Side-chain variants of a minibinder for a PTS EIIA domain

The starting design was a 67-residue minibinder that laid an N-terminal loop and two helices against a PTS EIIA type-1 domain-containing protein from Bacillota. All structures and binding changes described here were computed, and none was checked by measurement.

Target sequence: MKLMSVVDGKKKYLEEVNDEAFSQKMMGDGIAVVPSVGKVYAPASGRVSMLFPTYHAIGLILTDGVEVLIHIGIDTVEMDGEGFKSYVHVGDVVEEGTLLIEFDVEKIKNAGYETDVMVIITQLSQYSLIHKTEADELTIQDVILDIQ

Starting design: QRVDRESMLILLALFVRMTENGDERAVEFTDNVVEMVKKGSTENKDDVAEFERKYEELKAEYLKSLQ

The binder's loop ran past target Glu20, with its Asp4 close to the like charges of target Asp19 and Asp75. On the first helix, Glu6 hydrogen-bonded to target His56 and His71, while Ile10, Leu11 and Leu14 covered a hydrophobic patch around target Met26, Met27 and Phe52. Farther along, binder Arg17 and Asn21 met target Glu67. The second helix rested Val33, Met36 and Val37 on target Met26.

Trial 1, Glu6→Phe, came out far behind the starting design in the prediction. The glutamate had hydrogen-bonded to target His56 and His71 and lain against Phe52 and Val77, whereas the variant could not be placed with confidence. A phenyl ring cannot make those bonds and was probably too bulky for the site.

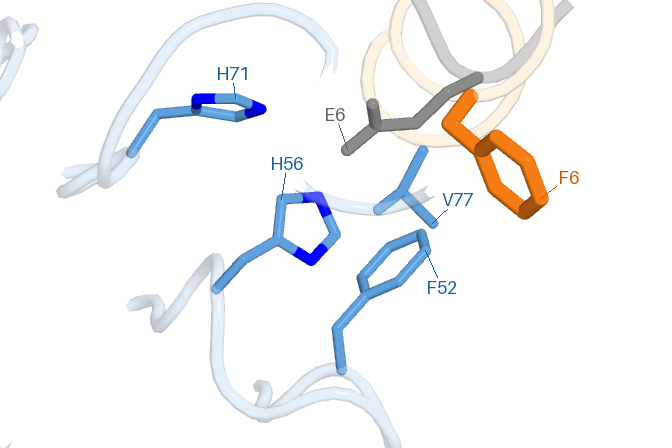
Binder Glu6→Phe, with the old side chain in gray, the new one in orange, and target Phe52, His56, His71 and Val77 in blue. The close-ups each come from a single predicted structure, whose polar contacts are dashed; the text goes by what most predictions agree on, which may be fewer bonds.

In trial 2, Arg17→Phe, predicted affinity fell. The arginine had formed a salt bridge with target Glu67, and no reliable binding arrangement emerged for the variant. An aromatic ring presumably left that carboxylate without a polar partner in the arginine's place.

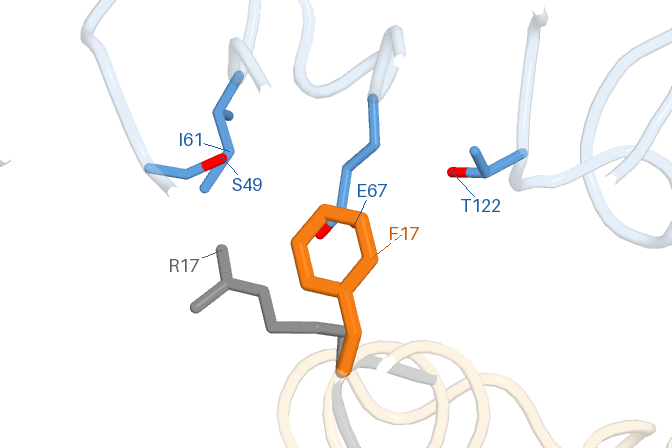
Binder Arg17→Phe, overlaid on the earlier design's pose, with target Ser49, Ile61, Glu67 and Thr122.

Trial 3 combined Glu6→Ser with Gly40→Ala, and computed binding went up. Ser6 kept the hydrogen bonds to target His56 and His71, gave up contact with Phe52 and bonded through its backbone to Asp75. Ala40 rested against target Glu20, which the glycine had only grazed. Binder Arg5 gained a salt bridge to target Glu78 and Leu9 reached target Phe52, although Arg2 lost a backbone bond to target Glu20 and Val3 left target Met26. A small, neutral side chain may have let the helix settle near the acidic Asp75, but neither mutation was tested alone. Both were carried forward in the best design so far.

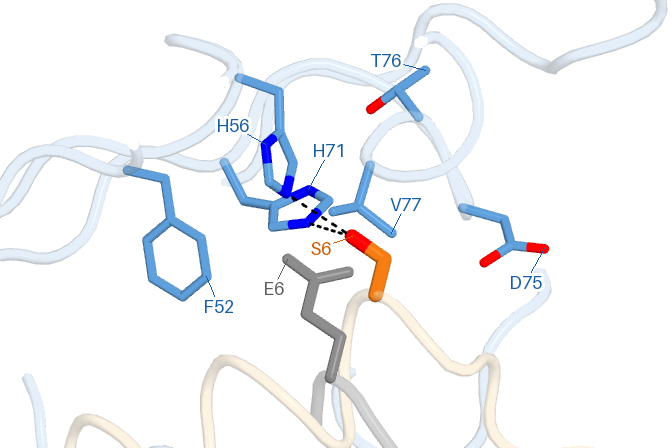
Binder Glu6→Ser among target Phe52, His56, His71, Asp75, Thr76 and Val77.

With Gln1→Ile, trial 4 gave a much poorer predicted binder than the best design so far. The glutamine had lain against target Glu20, and the variant's position on the target was uncertain. A branched hydrocarbon may suit that charged surface badly, though this contact hardly explains so large a loss.

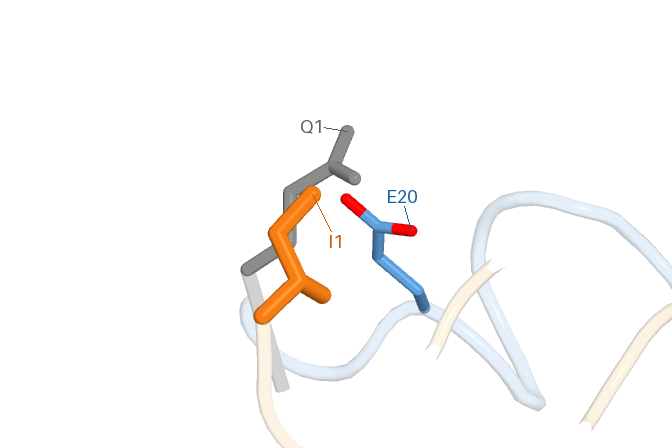
Binder Gln1→Ile beside target Glu20.

The predicted effect of Ala40→Ile in trial 5 was negative. Isoleucine touched target Glu20 as alanine had, and binder Val3 even gained contact with target Ala21. The contacts do not account for the result, but a bulky nonpolar group may be awkward next to the glutamate.

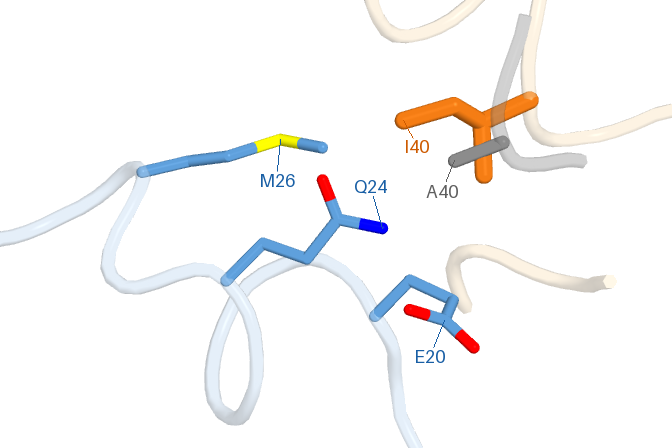
Binder Ala40→Ile with target Glu20, Gln24 and Met26.

Trial 6 made Arg5→Asn, and predicted affinity fell steeply. The salt bridge to target Glu78 became a hydrogen bond. A short, neutral amide apparently could not replace the reach and positive charge of arginine on this acidic stretch of the target.

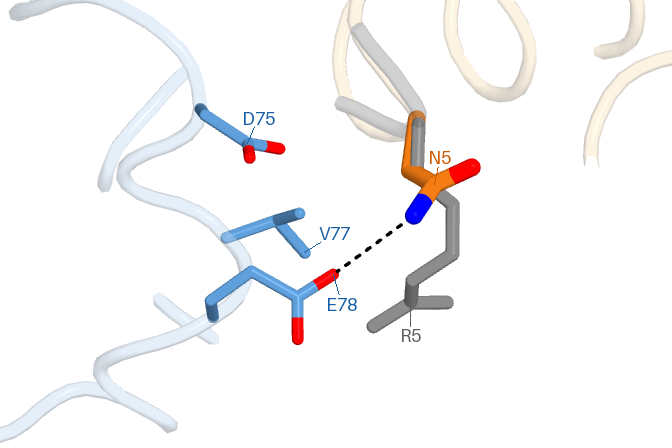
Binder Arg5→Asn near target Asp75, Val77 and Glu78.

Gln1→Gly, in trial 7, came out behind in the prediction. Without a side chain, the first residue kept only marginal contact with target Glu20. Together with the isoleucine result, this suggests that glutamine's length and polarity both helped there.

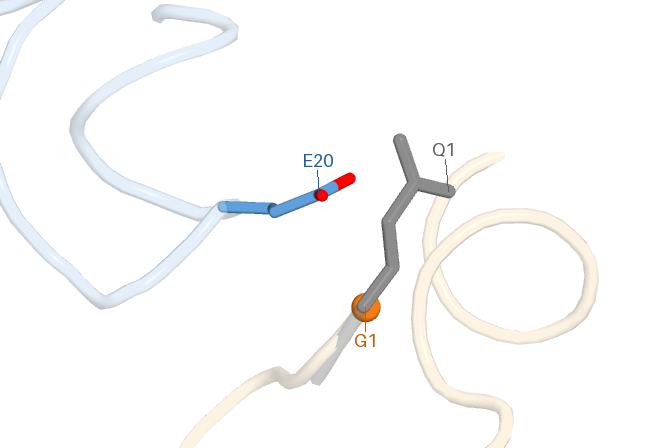
Binder Gln1→Gly next to target Glu20.

In trial 8, Arg5→Asp, computed binding went down. The salt bridge gave way to a negative charge close to target Glu78. Losing the arginine's attraction plausibly underlay both results at this position, but the contacts leave unexplained why a repelling aspartate cost less than a neutral asparagine.

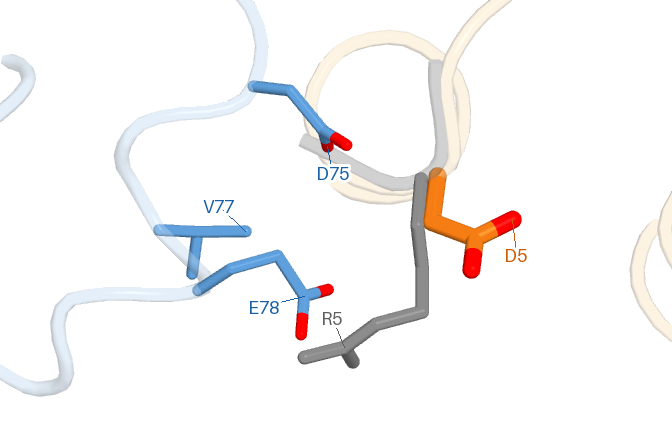
Binder Arg5→Asp with target Asp75, Val77 and Glu78.

Trial 9, Phe29→Val, left predicted affinity about where it was. On the second helix, the ring had leaned on target Gln123, which valine scarcely reached. Binder Leu14 picked up target Leu124, and Asp4 lost its backbone bond to target Asp19. The ring's contact seemed dispensable, but the mutation was not kept.

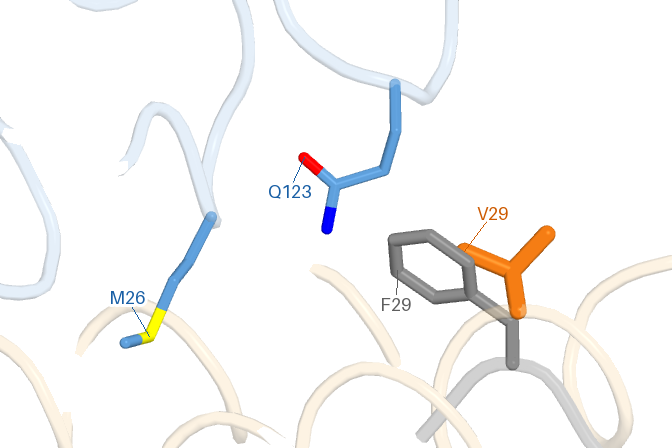
Binder Phe29→Val near target Met26 and Gln123.

Val3→Asn and Ser7→Lys came together in trial 10, and the predicted effect was strongly negative. Val3 had touched target Glu20, while Asn3 only brushed Asp75 and Glu78. Lys7 replaced the serine's hydrogen bond to target Asp19 with salt bridges to Asp19 and Asp75, and also met Met27. Binder Arg25 and Val33 gained contact with target Ser125 and Met26, respectively. However, the binder lost its links from Asp4 to target Asp19, from Arg5 to target Glu78 and from Ser6 to target His71. Accommodating a long lysine may have disturbed this network, though the mutations cannot be judged separately.

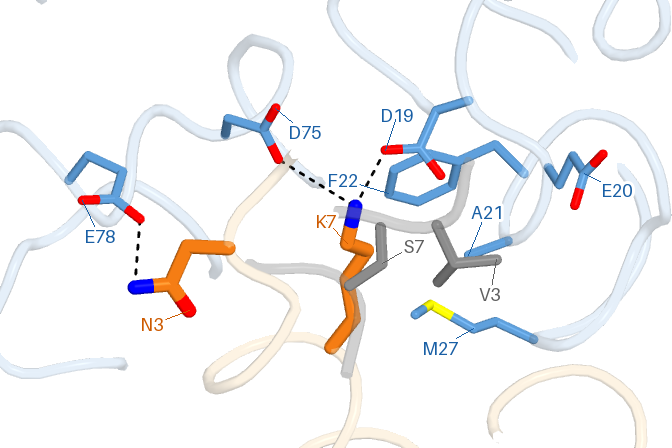
Binder Ser7→Lys and Val3→Asn with target Asp19, Glu20, Met27, Asp75 and Glu78.

Trial 11 introduced Arg2→Ala, a far poorer predicted binder. In the best design so far, this loop arginine formed a salt bridge with target Asp75 and a main-chain hydrogen bond with Glu20. The variant had no dependable placement. Since alanine can still make backbone bonds, the missing charged side chain is the likelier cause.

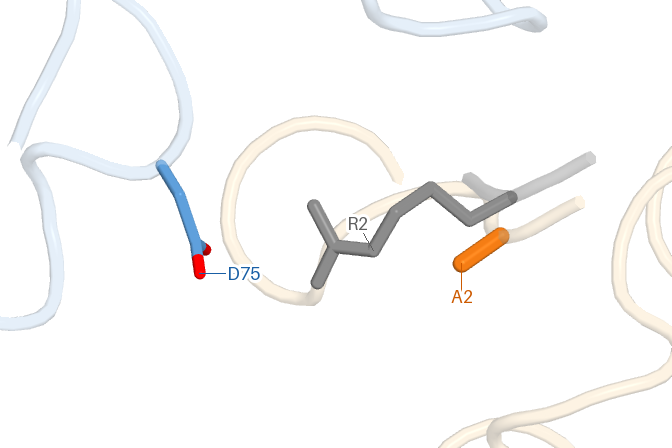
Binder Arg2→Ala, superimposed on the earlier design's pose, with target Asp75.

In trial 12, Ile10→Ala, predicted affinity rose sharply. The isoleucine had contacted target Met27, Phe52, Leu69 and His71, and alanine retained only Met27. Its helix neighbours gained, however: Ser6 bonded to the backbone of target Val77, Ser7 met target Phe22, and Ala13 met target Met50. Binder Arg2 lost its salt bridge to target Asp75. The isoleucine had probably propped the helix away from the surface, so that a residue rich in contacts was still too large. Ala10 became part of the best design so far.

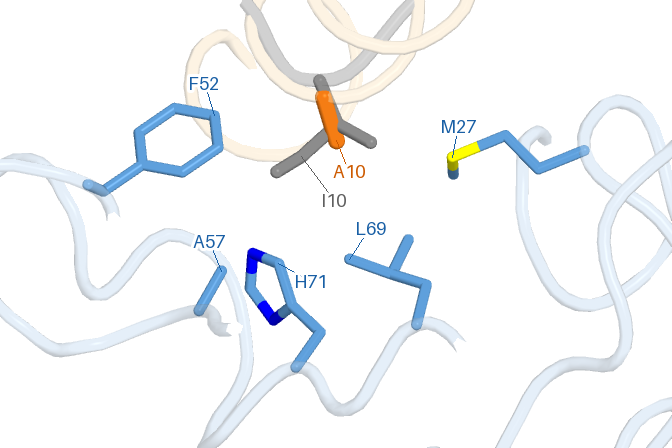
Binder Ile10→Ala among target Met27, Phe52, Ala57, Leu69 and His71.

Trial 13, Asp4→Ser, came out ahead in the prediction. Serine kept the backbone bond to target Asp19 and the contact with Asp75, removed a negative charge from beside both, and added a hydrogen bond to Asp19. Binder Arg2 regained its salt bridge to target Asp75, while Arg5 and Ser6 lost backbone bonds to that residue and Ala13 left target Met50. Relief of charge repulsion likely outweighed those losses, and Ser4 was carried forward.

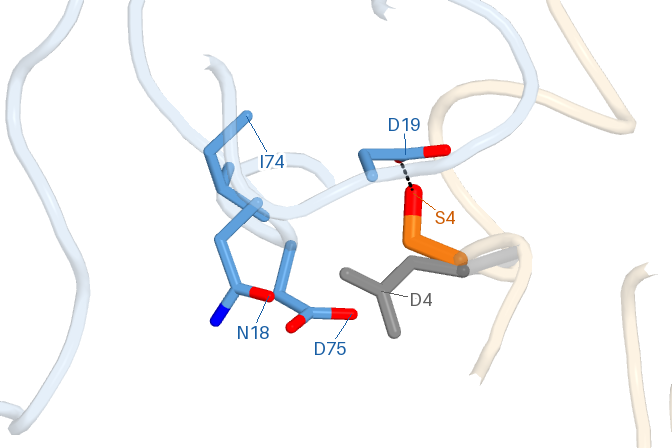
Binder Asp4→Ser with target Asn18, Asp19, Ile74 and Asp75.

With Ser7→Asp in trial 14, computed binding went down a long way. The serine had hydrogen-bonded to target Asp19 and touched Phe22, and the variant could not be confidently positioned. A carboxylate here would be expected to repel Asp19. The lysine-containing variant had also fared badly, so the site may prefer a small, neutral group to either charge.

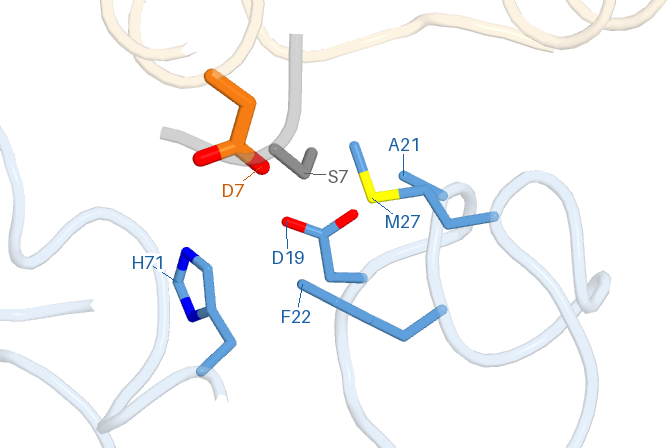
Binder Ser7→Asp near target Asp19, Ala21, Phe22, Met27 and His71.

Arg17→Gln, in trial 15, finished level with the best design so far in the prediction. Glutamine traded the salt bridge to target Glu67 for hydrogen bonds to Glu67 and Ser49 and contact with Met50. Binder Val3 also reached target Ala21, and Ala13 reached target Met50. Set against the phenylalanine result, this suggests that hydrogen bonding sufficed here without a charge. Arg17 stayed.

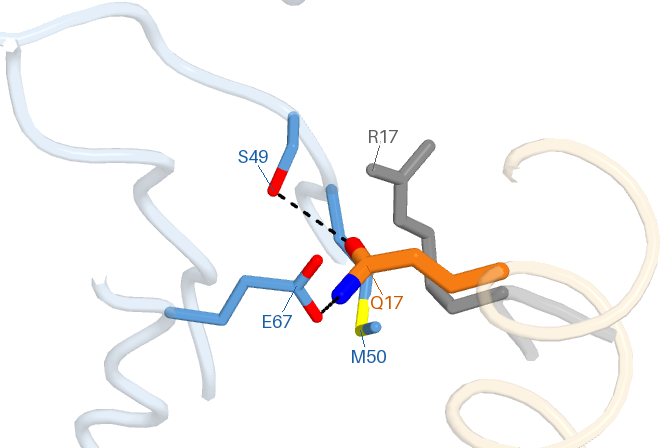
Binder Arg17→Gln with target Ser49, Met50 and Glu67.

Trial 16 paired Leu9→Glu with Met36→Gln, and predicted affinity fell. Leucine had covered target Phe52 and Val77, whereas glutamate only skimmed Phe52. Gln36 still lay on target Met26, as the methionine had. Binder Ser6 lost its hydrogen bonds to target His56 and His71 and bonded to the backbone of Thr76. A charge facing hydrophobic residues at position 9 is the more plausible cause, but it was not isolated.

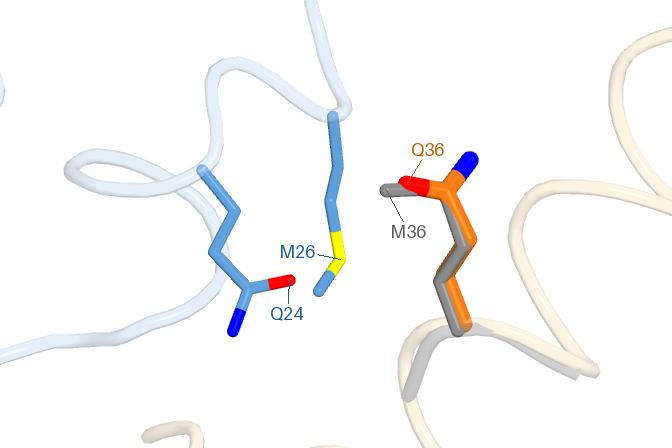
Binder Met36→Gln beside target Gln24 and Met26.

In trial 17, Asn21→Ala made no appreciable difference to computed binding. The hydrogen bond to target Glu67 disappeared, and the alanine made only glancing contact with Leu124. That bond may have added little while binder Arg17 engaged the same glutamate. The design kept Asn21.

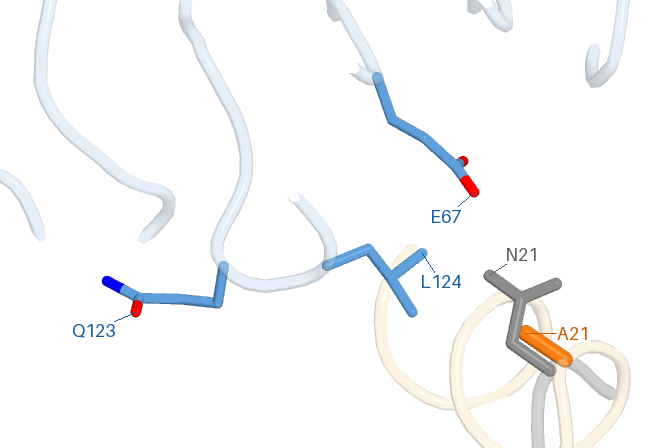
Binder Asn21→Ala near target Glu67, Gln123 and Leu124.

The predicted effect of Met36→Val in trial 18 was roughly neutral. Both side chains rested on target Met26, suggesting that a shorter hydrophobic residue could do the same job on the second helix. Met36 was retained.

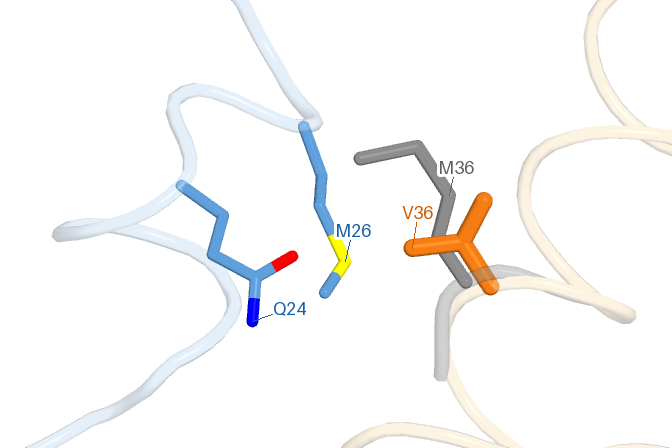
Binder Met36→Val with target Gln24 and Met26.

Trial 19 joined Gln1→Gly with Leu9→Asn and gave a poorer predicted binder. Gly1 all but lost the contact with target Glu20, and Asn9 hardly reached target Phe52 and Val77. Binder Met18 and Phe29 gained contact with target Leu124 and Gln123, respectively. Because Gln1→Gly alone had already set back an earlier design, the share due to Asn9 is unknown.

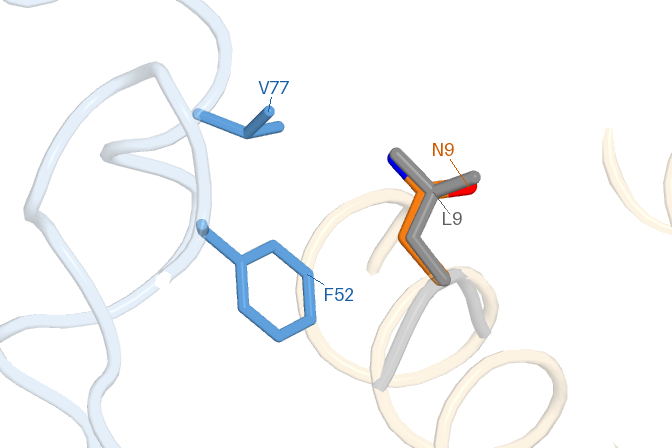
Binder Leu9→Asn beside target Phe52 and Val77.

The best design overall was that of trial 13, carrying Asp4→Ser, Glu6→Ser, Ile10→Ala and Gly40→Ala. It came out far ahead of the starting design in the prediction, and its interface was modelled with confidence.

Final design: QRVSRSSMLALLALFVRMTENGDERAVEFTDNVVEMVKKASTENKDDVAEFERKYEELKAEYLKSLQ

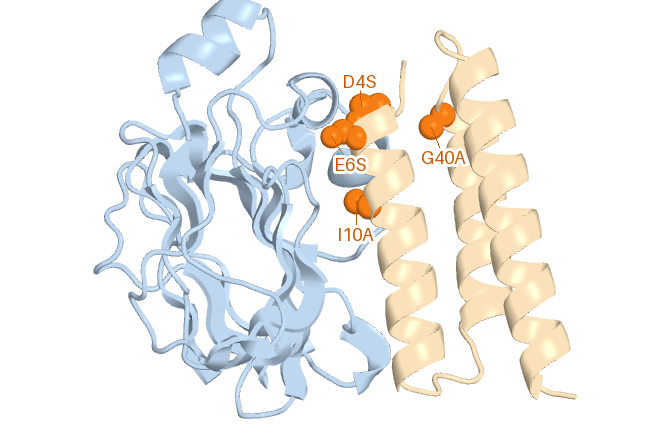
The whole final complex, with the target in pale blue, the binder in pale orange, and side chains that differ from the start as orange spheres.

The predictions favor a binder whose N-terminal loop and first helix complement the target's acidic surface. That means arginines at binder positions 2 and 5 for target Asp75 and Glu78, and glutamine at position 1 beside target Glu20. Small, neutral hydrogen-bonding residues suit positions 4, 6 and 7, where serines engaged target Asp19, His56 and His71. Position 10 is better as alanine than isoleucine, probably because this lets the helix sit close. Around it, the best design kept Leu9 on target Phe52 and Val77, and Leu11 and Leu14 on target Met27, although Leu9 was changed only in paired mutations and the other leucines were never varied.

Farther out, the predictions allow more freedom: arginine or glutamine at binder position 17 for target Glu67, methionine or valine at 36 over target Met26, and smaller residues at 21 and 29. They disfavor acidic side chains at binder positions 4, 5 and 7, phenylalanine at 6 or 17, isoleucine at 1 or 40, and probably polar residues at 9. Throughout, they favor side chains that leave room for their neighbours' interactions over those that merely add contacts of their own.